Reading a nanobody interface on a DUF3768 protein

A tyrosine closes the chain of our target, a bacterial DUF3768 domain-containing protein, and offers a binder both an aromatic ring and a hydroxyl group. It shares the binding site with an aspartate-rich loop and a largely hydrophobic patch of strands. The structures and binding effects discussed here are all computed predictions, not experimental findings.

Target sequence: MLSAEQHPTSGAASANVETQRTLRIRELNDAFRRKLPRTSKGYRLNLTAGVASLGATLVAQLLLSVRSFVHFSPDNDPHGEHDFGAIDQDGTKVFWKIDCYDQWIQFGSPDPTDPSVTTRVMTIMLASEY

Starting nanobody sequence: EVQLLESGGGEVQPGGSLRLSCAASGFTLSKYFMHWYRQAPGKQREWVSTIFPNGSTRYAESVKGRFTISRDNAKNTLYLQMSSLRAEDTAVYYCARVDFFEDRADVWGQGTLVTVKP

Here is the predicted structure of the unmutated complex.
């Protein structure tokens, strides 16, 4: 089996564990985002009042834009988790954000890499609301 | 004119604390994503922490639990409270404003040097 840690020097092995934790969180965030607007247990989609009042056509377009979002960069996603993005939809400026909570949505998730203890909440909001 | 000005750097012993400040002018700090970065001599710039417009925060794993990002909206100033400092925290620290619609940091401060001496 090729190493799951894959780069086994002591310093590289520690860095690989941190990198793989980030990649796992990214993977889970991407999987959620790419399934929008579908949700299931452990996943929630919130549209703010401002976004909801844009009308069904624009909301549908925004959801498609969020699903297909790829504009991550070191400056807008320095943590590397793919948990935030900005979309300018024909002059309408919107943010989307994934927050990882515990199962009861009271506190942050004890382990965002573990879906069994995490509820992921996607919020889509006007930039002016944030 | 849009500017960021860092201050508060200096020399400290291991285990010590420092509070860095980043004074913003020409824009409202709380309407932007703000980052702290650091760059040790001979190394690549490293992201340290972020504060979002709504006040939520993120931290690099290497500083989590030891550093706290915050802001004072009345003073239009960003802060980084650093505690339990280690030799590897020695670096020039920068604050930066992020333009998420252009996918880049567009305003940088000049930096403030933090030296953790053994």
């Amino acid at each position: 089996m090729l190493s799951a840690e894959q780069h086994p020097t002591s310093g590289a092995a520690s860095a690989n564990v941190e990198t793989q934790r980030t990649l796992r969180i990214r993977e889970l965030n991407d999987a959620f985002r790419r399934k929008l607007p579908r949700t299931s247990k452990g996943y929630r989609l919130n549209l703010t009042a401002g976004v909801a009042s844009l009308g069904a056509t624009l909301v549908a377009q925004l959801l498609l834009s969020v699903r297909s979002f790829v504009h991550f960069s070191p400056d807008n996603d320095p943590h590397g988790e793919h948990d935030f993005g900005a979309i300018d939809q024909d002059g309408t400026k919107v943010f989307w954000k994934i927050d990882c909570y515990d199962q009861w949505i009271q506190f942050g998730s004890p382990d965002p890499t573990d879906p069994s203890v995490t509820t992921r909440v996607m919020t889509i909001m006007l930039a002016s609301e944030y | 004119e849009v500017q960021l000005l860092e201050s508060g750097g200096g020399e400290v012993q291991p285990g010590g604390s420092l509070r860095l400040s980043c004074a913003a002018s020409g824009f409202t700090l709380s309407k932007y994503f703000m980052h702290w970065y650091r760059q040790a001599p001979g190394k690549q710039r490293e992201w340290v922490s972020t504060i979002f417009p709504n006040g939520s925060t993120r931290y690099a794993e290497s500083v989590k639990g030891r550093f706290t990002i915050s802001r004072d909206n009345a003073k239009n100033t960003l802060y980084l409270q650093m505690s339990s400092l280690r030799a590897e925290d020695t670096a020039v620290y920068y604050c930066a404003r992020v333009d998420f619609f252009e996918d880049r940091a567009d305003v940088w401060g000049q930096g403030t040097l933090v030296t953790v001496k053994p």

Numbering runs sequentially along each chain, without an antibody scheme. At the start, the binder's CDR2 loop meets target Tyr130 and Asp83, Phe33 of CDR1 and Phe100 and Phe101 of CDR3 cover the strands, and several binder residues converge on target Asp75. Each round edits the best design so far, called the parent.

Problem 1. Does the F52Y variant outperform the parent at binding?

Solution. No, they are predicted to perform alike, and the parent stays. Binder Phe52, in CDR2, rests against target Tyr130. Tyrosine keeps that contact and also reaches target Phe84, but the added contact brings no evident advantage here.

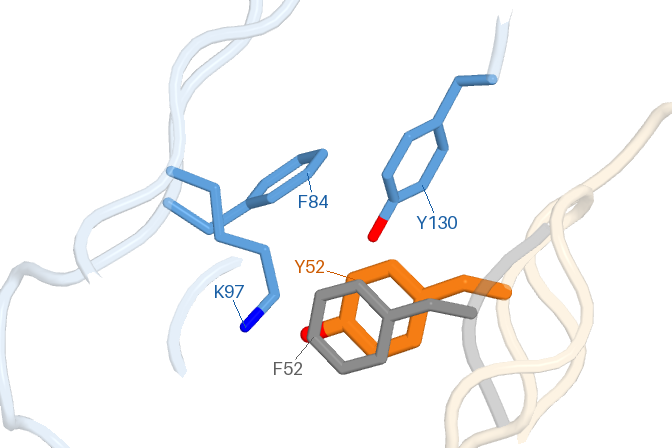
F52Y beside target Phe84, Lys97 and Tyr130, with the old side chain in gray, the new one in orange and target residues in blue. These views use one predicted model apiece and draw its polar contacts as dashes; only those that persist from model to model count as bonds in the text.

Problem 2. Should we worry about what P53G/A105D does to binding?

Solution. Yes, binding is predicted to worsen, so both edits are dropped. Binder Pro53 in CDR2 lies against target Tyr130, while Ala105 in CDR3 touches target Asp75 and hydrogen-bonds to it through the backbone. The variant cannot be placed reliably on the target. Glycine may loosen CDR2, and the new aspartate may repel Asp75, but we cannot separate the effects.

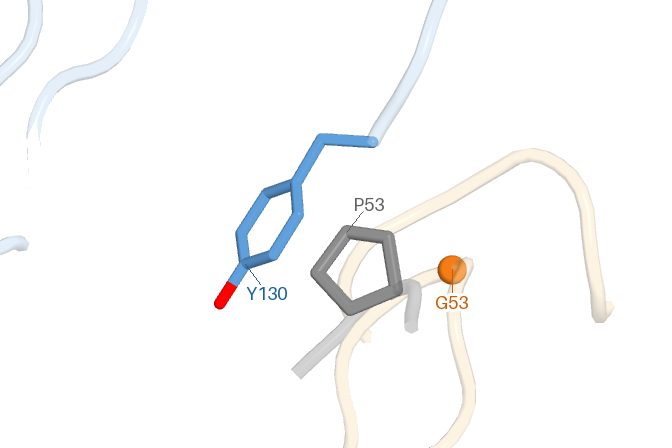
P53G beside target Tyr130.

Problem 3. Will the target be bound less tightly after N54L?

Solution. Yes, less tightly by prediction, and the parent stands. Binder Asn54 in CDR2 only grazes target Tyr130, and the leucine variant has no dependable bound structure. So faint a contact explains little, though a larger, nonpolar side chain may fit this spot poorly.

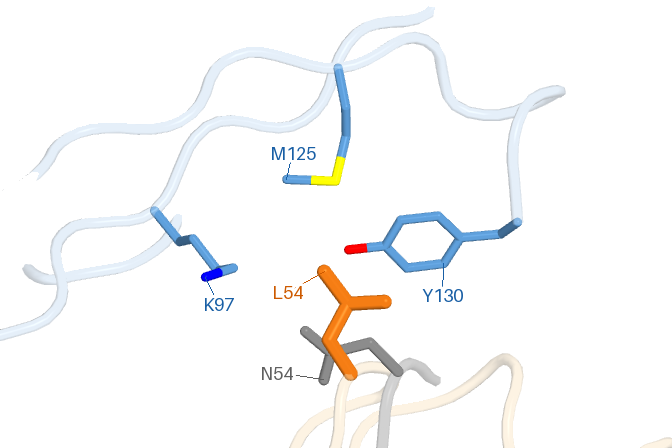
N54L with target Lys97, Met125 and Tyr130.

Problem 4. Is there any binding benefit from F52Y/N54I/A105P?

Solution. None. The combination is a predicted liability and is set aside. Its contacts are uncertain, but F52Y alone is neutral, which points toward the other edits. Isoleucine again puts a hydrophobic group at binder position 54, and proline at 105 lacks the amide hydrogen that a backbone would donate to target Asp75.

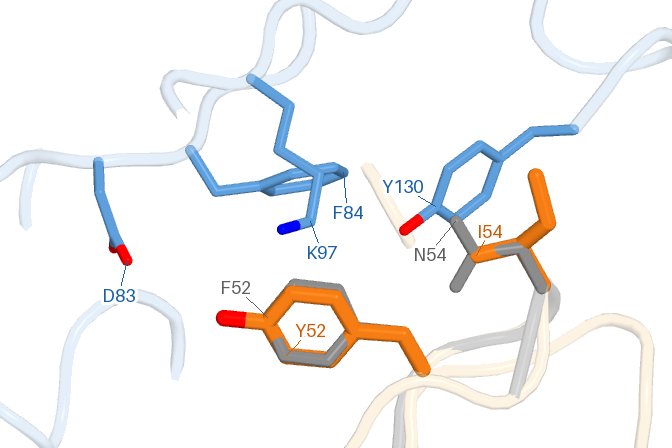
F52Y/N54I laid onto the parent's pose, with target Asp83, Phe84, Lys97 and Tyr130.

Problem 5. After R58G, how well does this nanobody bind?

Solution. Less well than before, the prediction says, so arginine stays. Binder Arg58 in CDR2 forms a salt bridge with target Asp83. Glycine has no side chain to offer that acidic loop, which plausibly explains why the variant finds no convincing placement.

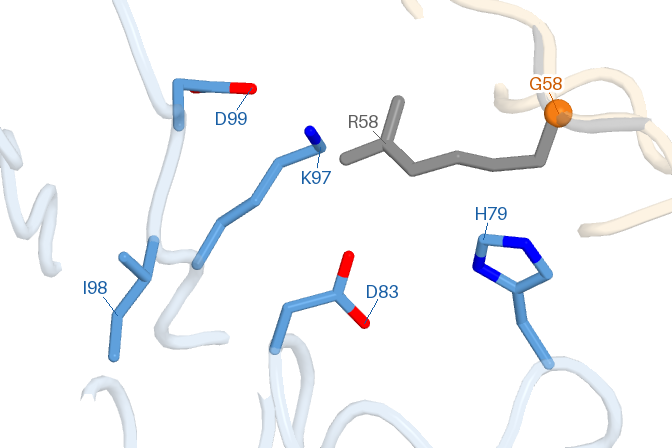
R58G laid onto the parent's pose, with target His79, Asp83 and Lys97.

Problem 6. Does the F52Q/P53K/Y59L variant outperform the parent at binding?

Solution. Yes, it is predicted to outperform, and it becomes the parent. All three edits lie in CDR2. Binder Gln52 still leans on target Tyr130 and adds a hydrogen bond to it. Lys53 trades proline's packing for glancing contact with target Phe95, Ala127 and Tyr130, while Leu59 brushes target His79 as the tyrosine did. The hydrogen bond is a tempting explanation, but no single edit can take the credit.

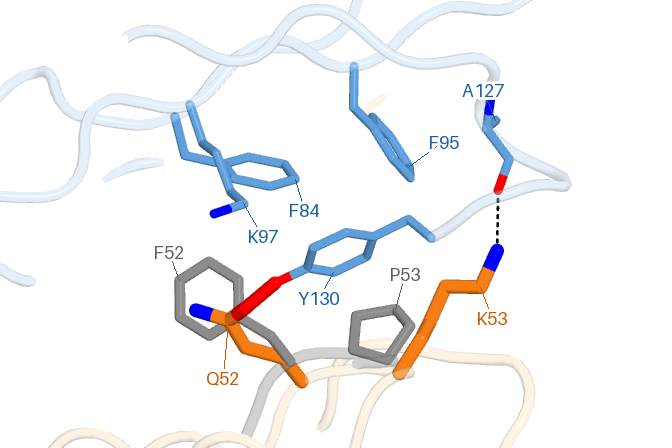
F52Q/P53K with target Phe84, Phe95, Ala127 and Tyr130.

Problem 7. Should we worry about what F101L does to binding?

Solution. Yes, binding is predicted to worsen greatly, and the edit is discarded. Binder Phe101 in CDR3 spreads across target Ala86, Ile87, Lys93 and Phe95 on the strands and reaches Ala127. With leucine, no trustworthy complex emerges. Hydrophobicity alone seems insufficient where a broad, flat ring covers the surface.

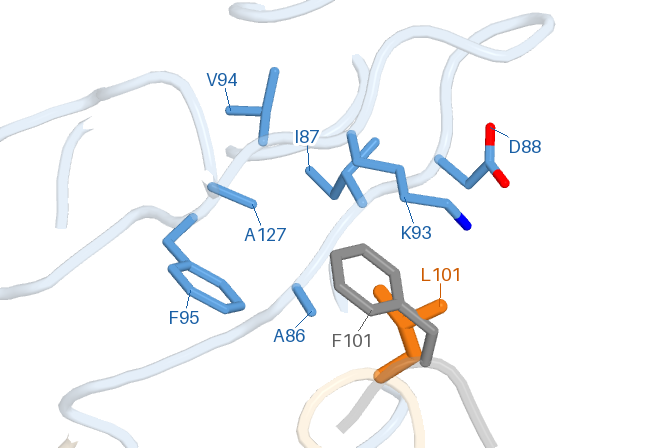
F101L laid onto the parent's pose, with target Ala86, Ile87, Lys93, Phe95 and Ala127.

Problem 8. Will the target be bound less tightly after L59T/D103H/R104N?

Solution. Yes, far less tightly by prediction, and none of these is kept. Binder Asp103 in CDR3 hydrogen-bonds to target Asn76 and, through its backbone, to Ser73. Binder Leu59 and Arg104 only skim target His79 and Asp75, respectively. Histidine might disturb those hydrogen bonds, but with three edits and no reliable structure, the cause stays open.

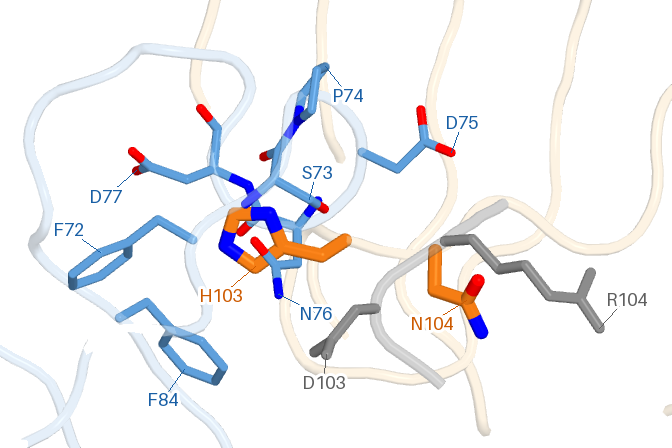
D103H/R104N laid onto the parent's pose, with target Ser73, Asp75 and Asn76.

Problem 9. Is there any binding benefit from F101W?

Solution. None. It is a severe predicted liability, so Phe101 remains. Tryptophan preserves aromatic character at the position facing the target's strands, yet the variant cannot be positioned with confidence. Taken with leucine, this suggests that the patch selects for size and shape, and that a double ring is too much.

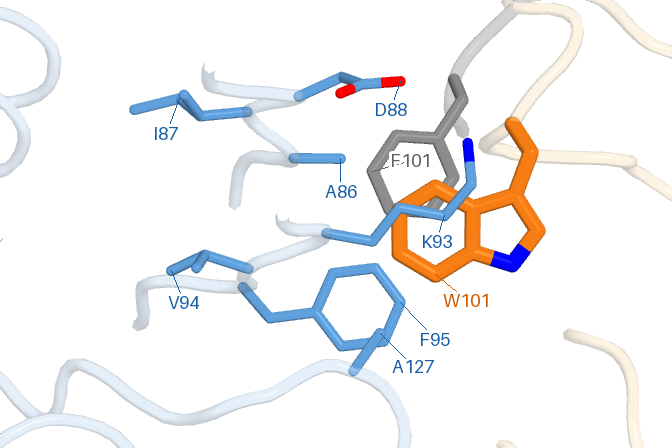
F101W laid onto the parent's pose, with target Ala86, Ile87, Asp88, Lys93 and Phe95.

Problem 10. After R58K/R104S/A105E, how well does this nanobody bind?

Solution. It is expected to bind far less well, and the parent is retained. In this parent, binder Arg58 lies against target His79 and forms salt bridges with both Glu81 and Asp83. Lysine keeps the charge but may not span both acids. The other edits remove a positive charge and add a negative one near target Asp75. Any of these could hurt, and the new contacts are unresolved.

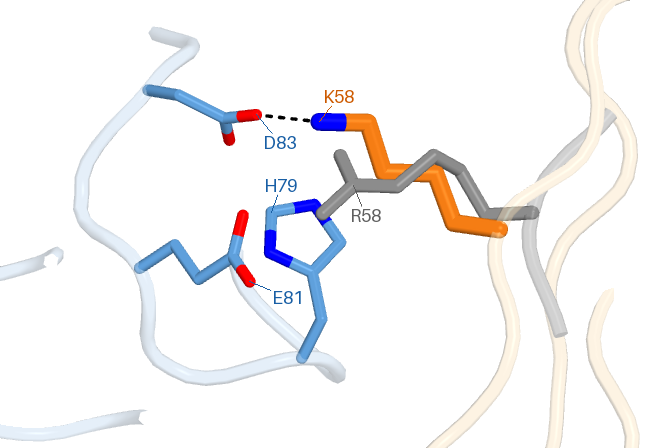
R58K with target His79, Glu81 and Asp83.

Problem 11. Does the Q52L/R58H/V98Y variant outperform the parent at binding?

Solution. No, it is predicted to underperform badly and is dropped. Lacking a credible structure, we reason from chemistry. Leucine cannot make glutamine's side-chain hydrogen bonds to a partner like target Tyr130, and histidine is short and mostly uncharged, a poor match for target Glu81 and Asp83. Tyrosine may also crowd target Asp75, which Val98 in CDR3 only just reaches.

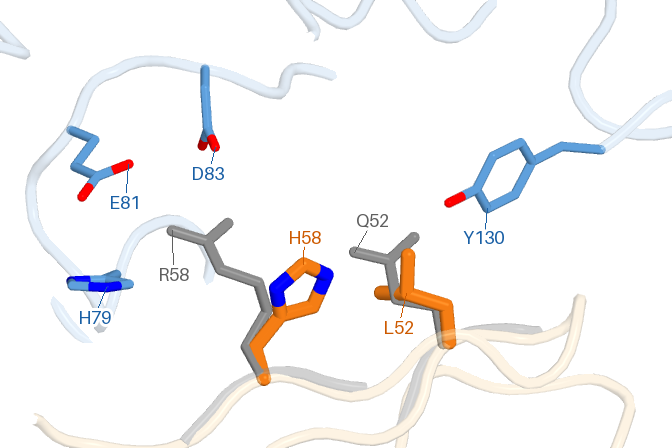
Q52L/R58H laid onto the parent's pose, with target His79, Glu81, Asp83 and Tyr130.

Problem 12. Should we worry about what K53P/D103G does to binding?

Solution. No, it is predicted to enhance binding, and both edits pass into the new parent. Binder Pro53 returns to rest on target Tyr130. Gly103 gives up the hydrogen bond to target Asn76 but keeps the backbone bond to Ser73. The nanobody shifts, bringing its Val98 against target Asp75 and drawing its Phe101 off target Ala127. Restored packing, a more flexible CDR3 or both may account for the gain.

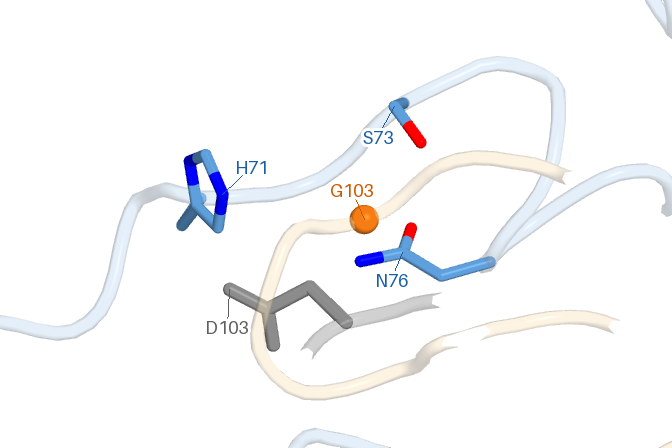
D103G with target His71, Ser73 and Asn76.

Problem 13. Will the target be bound less tightly after R104H?

Solution. Yes, the computed binding is much weaker, so Arg104 stays. Either side chain at this CDR3 position makes only marginal contact with target Asp75, but the binder moves and its Val98 loses its packing there. Arginine's charge may suit the acidic loop, although the contacts do not fully explain so large a loss.

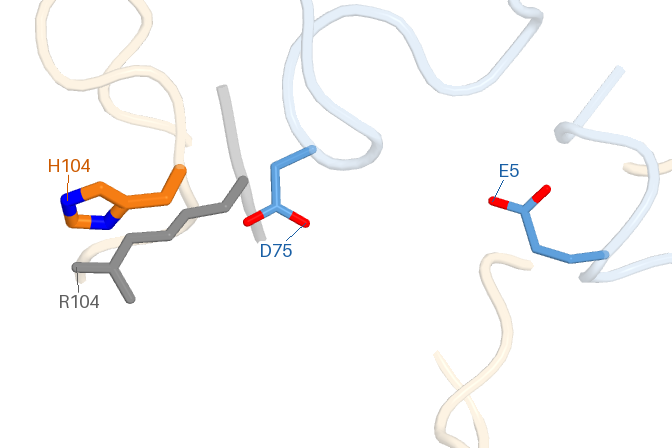
R104H with target Glu5 and Asp75.

Problem 14. Is there any binding benefit from R58Q?

Solution. None. It carries a large predicted cost and is not kept. Glutamine is polar but neutral, so it cannot replace arginine's salt bridges to target Glu81 and Asp83, and no clear binding arrangement appears. Together with the glycine, lysine and histidine variants, this suggests a need for both reach and a broad charged tip.

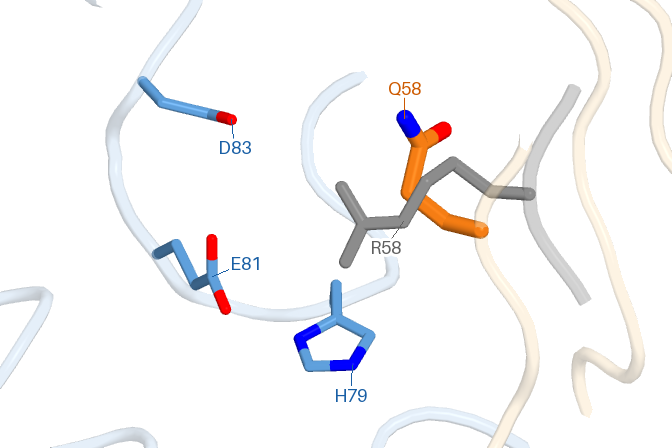
R58Q with target His79, Glu81 and Asp83.

Problem 15. After Q52Y, how well does this nanobody bind?

Solution. Far better than before, by prediction, and the variant becomes the parent. Binder Tyr52 exchanges glutamine's hydrogen bond to target Tyr130 for packing against both Tyr130 and Phe84. The binder resettles, and its Phe100 gains a backbone hydrogen bond to target Asn76. Tyrosine touches the same rings in round 1 without benefit, but there it replaces phenylalanine in a different parent. Its value apparently depends on what it replaces and what surrounds it.

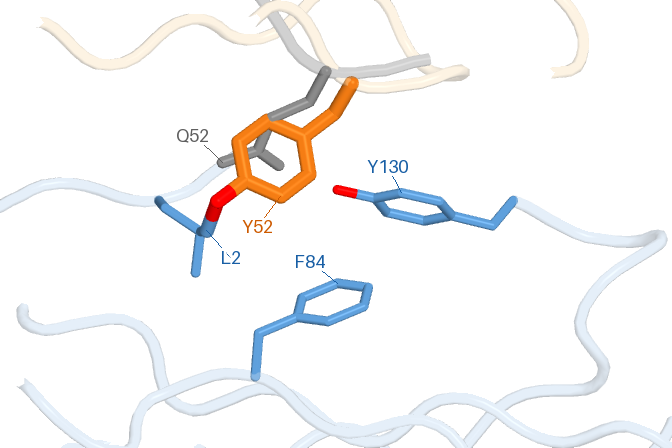
Q52Y with target Leu2, Phe84 and Tyr130.

Problem 16. Does the N54G variant outperform the parent at binding?

Solution. No, they are predicted to perform alike, and Asn54 stays. In this parent, binder Asn54 hydrogen-bonds to target Tyr130 and lies against it, whereas glycine scarcely reaches it and the binder shifts. Those contacts seem dispensable, so the earlier trouble with leucine, and perhaps isoleucine, more likely reflects added hydrophobic bulk.

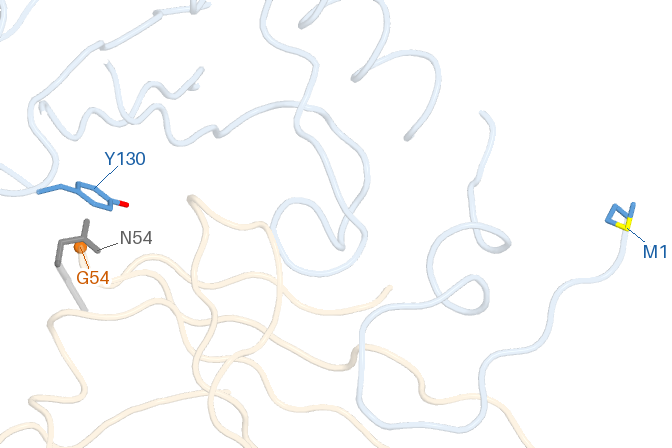
N54G with target Met1 and Tyr130.

The best design overall comes from round 15. It differs from the start by F52Y/Y59L/D103G, is predicted to bind far better, and has a confidently modelled interface.

Final sequence: EVQLLESGGGEVQPGGSLRLSCAASGFTLSKYFMHWYRQAPGKQREWVSTIYPNGSTRLAESVKGRFTISRDNAKNTLYLQMSSLRAEDTAVYYCARVDFFEGRADVWGQGTLVTVKP

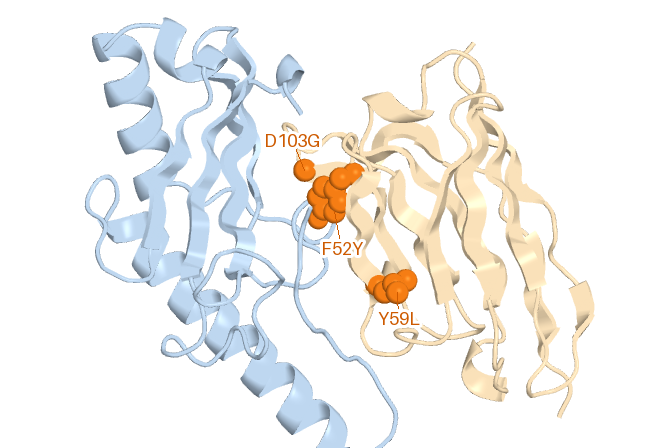
The whole final complex, with the target in pale blue, the binder in pale orange and side chains that differ from the start as orange spheres.

What, then, does this target want from a binder? The predictions favor phenylalanine at binder position 101 for the strand patch, arginine at 58 for target Glu81 and Asp83, and arginine at 104 near target Asp75. Against target Tyr130 they favor an aromatic ring at 52, with tyrosine in the best design. Binder Pro53, Leu59 and Gly103 are supported only in combination with other edits. The modelled interface also rests on binder Phe33, His35, Tyr37, Trp47 and Phe100, which no round tests.

The predictions argue against leucine or tryptophan at 101, replacing either arginine, and hydrophobic bulk at 54. More tentatively, since the evidence comes from combined edits, they favor keeping binder Val98 and Ala105 beside target Asp75, avoiding a large ring at the first and an acid or proline at the second.